Our target was a MIF4G domain-containing protein from an amniote, possibly just one domain of it. The site was a mostly helical surface, rich in leucines and bordered by charged side chains.

Here is the target: MGEPSREEYKIQSFDAETQQLLKTALKAPSLECTAACFETEDGEYFVCQRSYTNCPHLMPSRCDTQDRNPGAVDLDKVANVIVDHSLQDCVFSKEAGRMCYAIIQAESKQAGQSVFRRGLLNRLQQEYQAREQLRARSLQGWVCYVTFICNIFDYLRVNNMPMMALVNPVYDCLFRLAQPDSLSKEEEVDCLVLQLHRVGEQLEKMNAQRMDELFVLIRDGFLLPTGLSSLAQLLLLEIIEFRAAGWKMTPAAHKYYYSEVSD

And here is the starting design, an 82-residue minibinder: MKTLIELLIELKRGEISPMEFREALMERLFRLFLGLPPSEAEEFARRLQEAGEDSREVFREAFRGFPEEDADRLYEIYEKLR

Folding the sequences together gives this model.
């Protein structure tokens, strides 16, 4: 019954696409992947191209991902690497949900395997507990973290693999963004509104009372005398209207929030 | 019925005037914050745009029965968005 705490997976136990994602995660220190071959201390190779979000089909034809190193993959380390990169890189944050889903799905096919899932959830909780330090150190890192946890939640939801363990952490992040000090910051208002457009309906289905409480904070925040631009303040009113209309995304709203940055 | 995003896009394209946008914005404030029925919210928003020097009185009429503090804050928002 107990789960192995230090057990490592052979990378060949996952399909080729998952192996590629694992190797990319272990070797991609930033968005600036190149066509150059990376060599680790153990002789592993990656051949990477620019960020997957920009040109995923332009990766080197094989990103030479066949494991030339017979060593086992440490999935707890992979979870930490993914989180570390997500805090530094919002483009990676927007794509990390696909990686996390693939690894969790492959792991769940092996009975009693939960090393990655547990490591991911433990690391997300650690970062949340230290959120004030993260926010003070890097506002962008904090926004990237919220984007990341919401992206994981949304990707799992869309693929019918919801993680109940993420519901409260996601709400907690949104509640933190709805505090008066965060509602005075353009970057945090933009993040709050975007994530609610993305995941708000599902969160409400899972806990309507917390969504009601969150929107009390948003409504009160709209009335705060802040230094926000008129546009950012209008976005708070827009999300209030969006919820009241039943979370119905229109083509105009989709274009505004996902395809271009508004003035 | 258009969303705020659609109205904002139309304003940026010059398809509606700033006065038309402010009227629509005030209708949303009356409806979403004060819970007014849509027809009443539209009427007050139109009266507010037409009031000129009397706009504060129209605003107070719409907010009668609500805390004066909230009415003052909403009026300040209207003034900032002109």

Nothing was measured in a lab: the structures were computed, and each effect was judged from the predicted interface.

At the start, binder helix 1 lay against the target's L237, E238 and Y256, helix 2 reached from the target's F222 to E241, and helix 5 met its L223 and S230. Each variant was built on, and compared with, the best design so far, which I'll call the reference.

## Variant 1: L8Y/L81F

L8, in binder helix 1, only grazed the target's L231, while L81, in helix 5, rested on the target's S230. The model's output for L8Y/L81F was greatly improved binding, and this became the reference.

Y8 now lay against the target's L231 and L234, and F81 reached L234 as well as S230. Nearby, binder I5 and L32 gained contacts with target leucines, while binder L4 and L25 lost touch with target E241 and L234, respectively. The larger rings probably covered the hydrophobic patch better, though this comparison alone couldn't divide the credit.

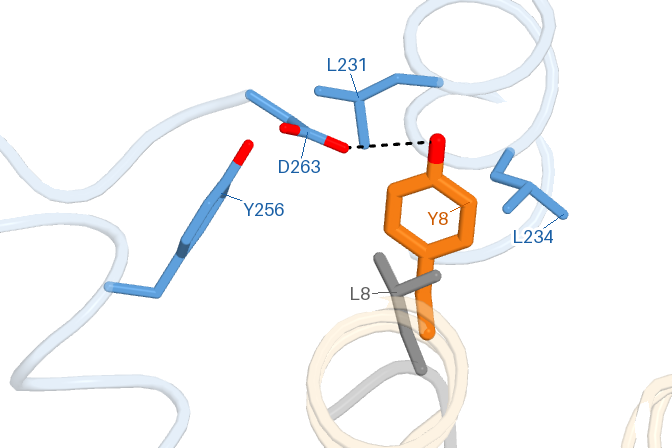
L8Y, with the old side chain in gray, the new one in orange, and target residues including L231 and L234 in blue. Only one of the repeated predictions is pictured each time, with dashes for its possible hydrogen bonds; a bond that most other predictions lack is treated as absent in the text.

## Variant 2: R28Q

R28, in binder helix 2, lay against the target's E241 and formed a salt bridge with it. The R28Q variant's predicted affinity sank far below the reference.

Glutamine still made a hydrogen bond to E241, but it carried no charge. I'd infer that a neutral partner was a poor substitute for a positive one beside this glutamate.

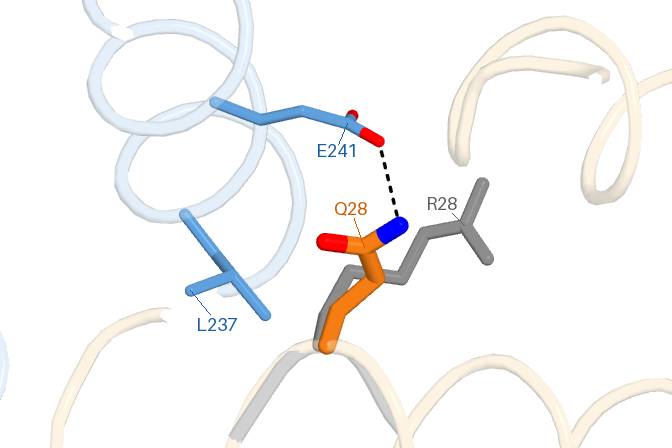
R28Q beside the target's L237 and E241.

## Variant 3: F33E

Further along helix 2, the binder's F33 sat against the target's R219, F222 and L223. The way I read the prediction, F33E was a large loss for binding.

The model gave no reliable placement, so I can't describe new contacts. Presumably, putting a charge against the hydrophobic F222 and L223 cost more than any attraction to R219 could repay.

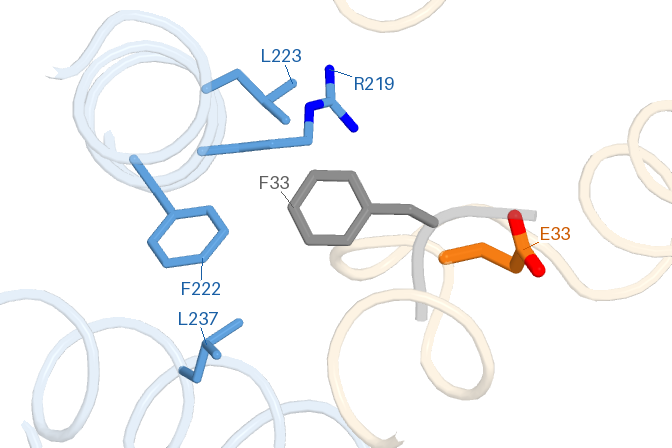
F33E with the target's R219, F222 and L223.

## Variant 4: K80L

K80, in binder helix 5, made hydrogen bonds to the target's Q233 and the backbone of its L228. For K80L, the model returned essentially unaltered binding, and the reference kept its lysine.

Leucine leaned on the target's S230 and Q233, and binder L4 picked up target L234. The added packing may have roughly offset the lost hydrogen bonds.

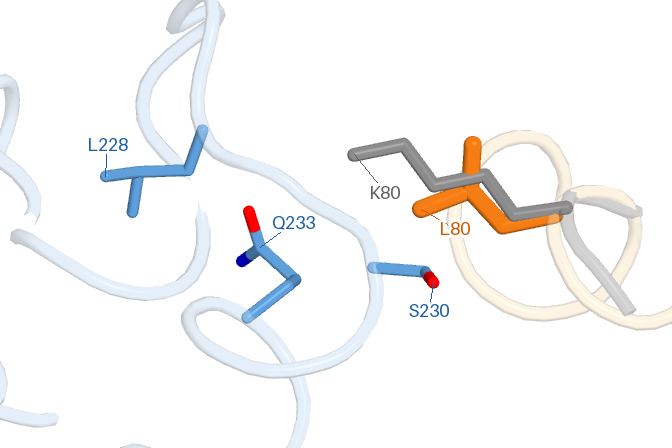
K80L near the target's L228, S230 and Q233.

## Variant 5: I5K/I9R

In binder helix 1, I5 touched the target's L235, E238 and Y256, and I9 also met Y256. This variant's computed affinity fell below the reference.

K5 lay along the target's L231, L235 and Y256, with a hydrogen bond to Y256 and another from its backbone to E238. R9 kept Y256 and formed a salt bridge with the target's D263. So new polar bonds didn't guarantee a gain. Lysine may have paid a price for shedding water among leucines, but the pair left the blame unassigned.

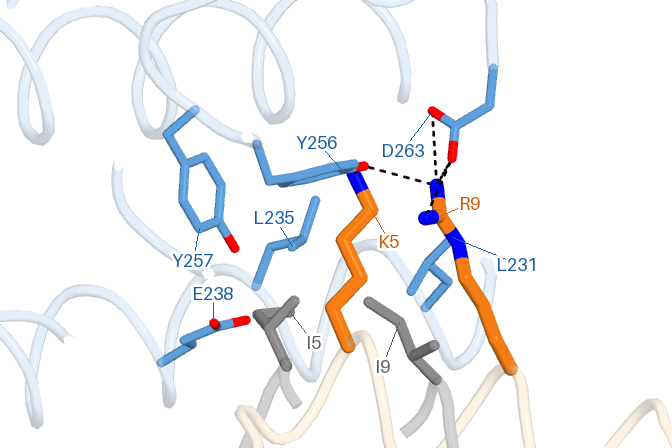
I5K/I9R with target residues including L235, E238, Y256 and D263.

## Variant 6: I9R

Here the binder's I9, which rested on the target's Y256, became arginine on its own. As I saw it, I9R was a predicted gain for binding, and it joined the reference.

R9 only brushed the target's L231 and Y256, with no salt bridge, so its own contacts didn't explain the gain. Binder I5 did add contacts with target L231 and L234, which may have helped, although binder L32 and R73 lost some of theirs. The result also pointed to I5K as the liability in the previous pair.

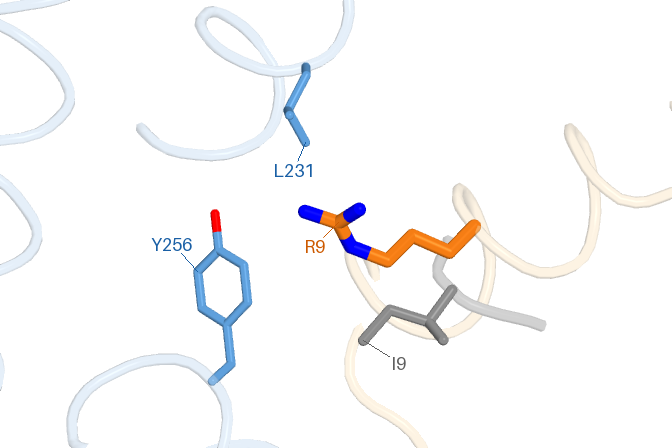
I9R beside the target's L231 and Y256.

## Variant 7: F33N

The binder's F33, still against the target's R219, F222 and L223, was changed to asparagine. The model's verdict on F33N was severely impaired binding.

N33 made no lasting contact with the target. Because asparagine is neutral, charge alone seemed an incomplete account of F33E: both mutations removed a large hydrophobic side chain from a patch that apparently needed one.

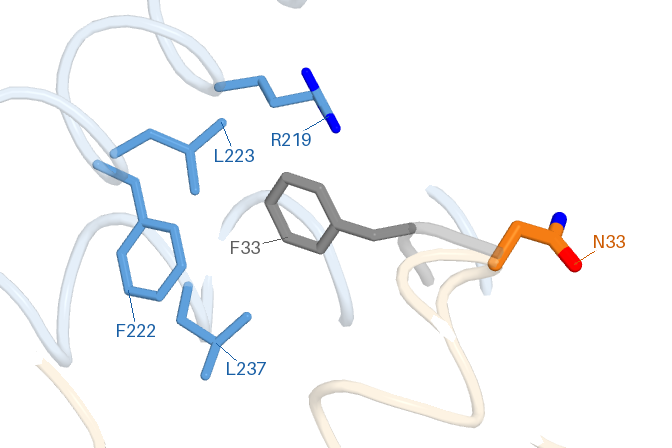
F33N with the target's R219, F222 and L223.

## Variant 8: F81L

The binder's F81, touching the target's S230 and L234, went back to leucine while Y8 stayed. The F81L variant's expected affinity dropped far below the reference.

Leucine touched the same target residues, so the difference probably lay in how fully the broader ring covered them. Binder L4 also lost target L234. This isolated position 81 and supported phenylalanine there, leaving Y8's own contribution unknown.

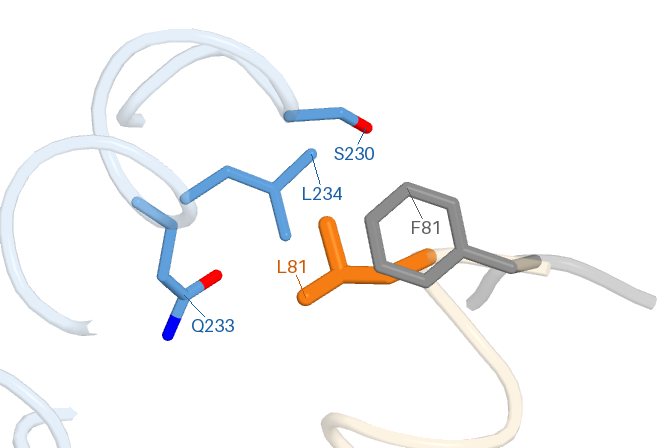
F81L near the target's S230, Q233 and L234, with the old binder laid onto the new pose.

## Variant 9: L32K

L32, in binder helix 2, nestled against the target's L237, I240 and E241. To my eye, L32K was a heavy loss for modelled binding.

The predicted arrangement was too uncertain to yield contacts. Lysine could in principle pair with E241, but I suspect its charge was badly suited to the hydrophobic L237 and I240.

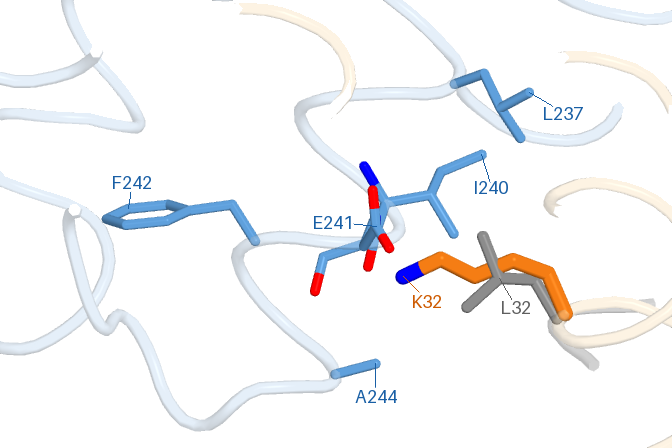
L32K near the target's L237, I240 and E241, with the variant laid onto the earlier design's pose.

## Variant 10: R9W/I77T

The binder's R9 skimmed the target's L231 and Y256, while I77, in helix 5, pressed against the target's F222 and Q233. The model reported about the same binding for R9W/I77T, and neither mutation was kept.

W9 made only the same glancing contacts as arginine. T77 gave up F222 but formed a hydrogen bond to Q233. Each change may have mattered little, or their effects may have cancelled.

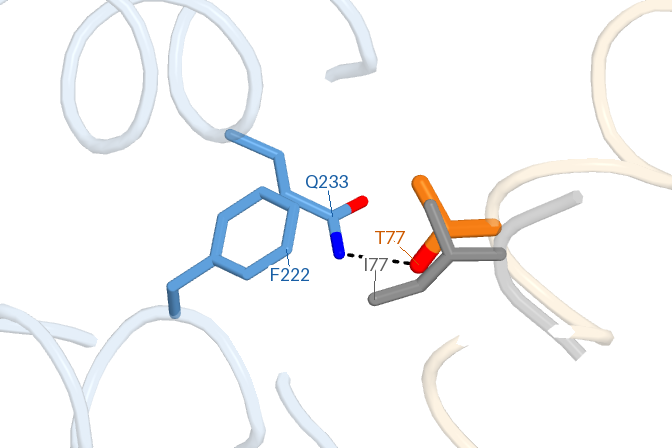
I77T beside the target's F222 and Q233.

## Variant 11: D70V/K80A

In binder helix 5, D70 touched the target's L223, and K80 made a hydrogen bond to the target's Q233. This variant's predicted affinity landed far below the reference.

V70 kept L223, but A80 lost Q233 and scarcely reached target S230. Binder L4, I5 and Y8 also lost contacts. Since leucine had been tolerated at position 80, alanine may simply have been too short, though D70V could also have been responsible.

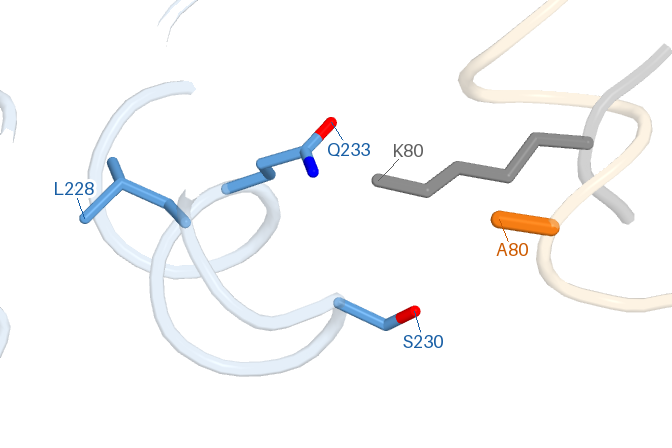
K80A near the target's L228, S230 and Q233.

## Variant 12: F33L/F66S

The binder's F33 covered the target's R219, F222 and L223, and F66, in a binder loop, just grazed R219. The way I saw it, F33L/F66S was a non-event for predicted binding, so the reference stood.

L33 held on to R219 and F222 but not L223, S66 had no consistent target contact, and binder I5 and Y8 lost some packing. Set beside glutamate and asparagine, leucine suggested that position 33 needed hydrophobic bulk more than an aromatic ring, with the caveat that F66S came along too.

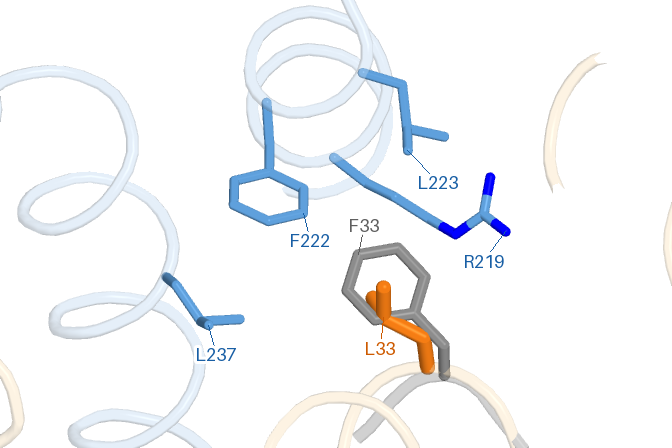
F33L with the target's R219, F222 and L223.

## Variant 13: L4I

L4, in binder helix 1, lay against the target's L234 and L237. The model's output for L4I was improved binding, and the variant became the reference.

I4 kept L237 and exchanged L234 for the target's E238. Binder T3 gained target A253 and binder R73 regained target L223, while binder L32 lost L237. Isoleucine is the same size as leucine but branches nearer the backbone, so a subtle change of fit seemed the likeliest reason.

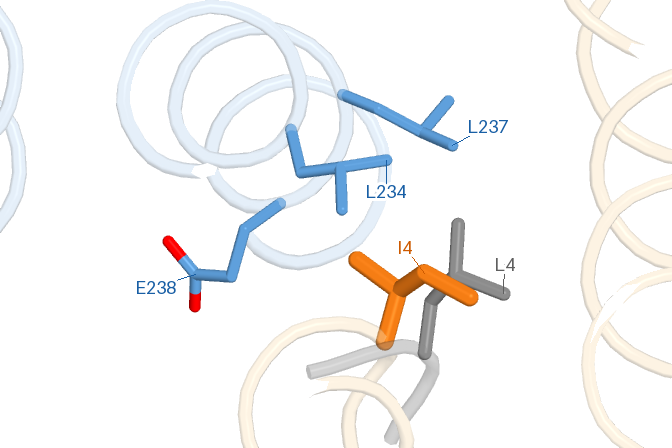
L4I beside the target's L234, L237 and E238.

## Variant 14: R73L

R73, in binder helix 5, rested on the target's L223. The R73L variant's computed affinity stayed about level with the reference, which kept arginine.

L73 touched the target's L223 and L224, while binder D70 traded L223 for a salt bridge with target R219. Perhaps this position mainly supplied a stretch of hydrocarbon, which either side chain could offer.

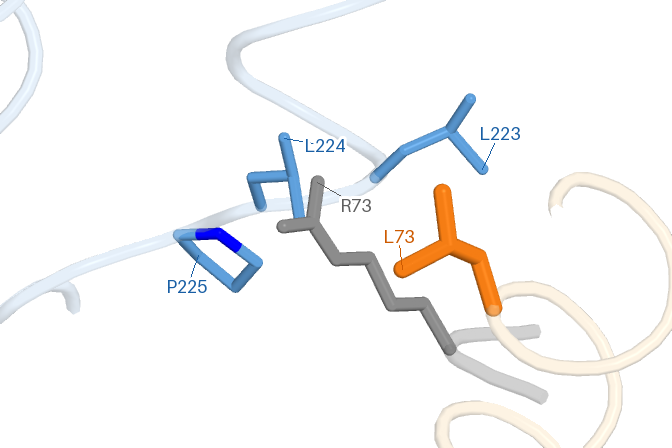
R73L near the target's L223, L224 and P225.

## What the predictions favored

The best design overall was variant 13, carrying L4I/L8Y/I9R/L81F. It had a confidently modelled interface and was predicted to bind far better than the start.

Here is its sequence: MKTIIELYRELKRGEISPMEFREALMERLFRLFLGLPPSEAEEFARRLQEAGEDSREVFREAFRGFPEEDADRLYEIYEKFR

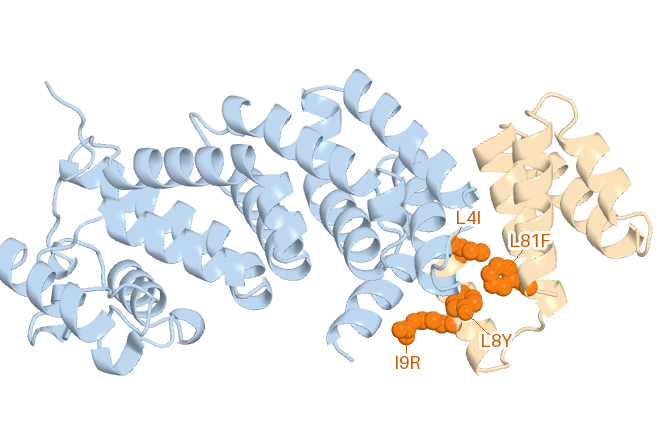
The whole final complex, with the target in pale blue, the binder in pale orange, and the side chains of L4I/L8Y/I9R/L81F as orange spheres.

So what did this target want? Above all, the predictions favored hydrophobic cover. Around the target's S230 to E238, that meant phenylalanine over leucine at binder position 81, isoleucine over leucine at 4, and apparently isoleucine over lysine at 5. Binder Y8 lay there too, but was never tested alone. Binder position 33 called for a large nonpolar side chain against target F222, and position 32 strongly preferred leucine to lysine.

At the edges, the predictions favored arginine at binder position 28, which paired with target E241 alongside binder R31, and arginine over isoleucine at 9, for less clear reasons. Binder position 80 accepted lysine or leucine near target Q233, and position 73 accepted arginine or leucine.

The things to avoid, by these predictions, were polar or charged side chains at binder position 33, lysine at 32 or 5, losing the charge at 28, shrinking the ring at 81 to leucine, and combining D70V with K80A.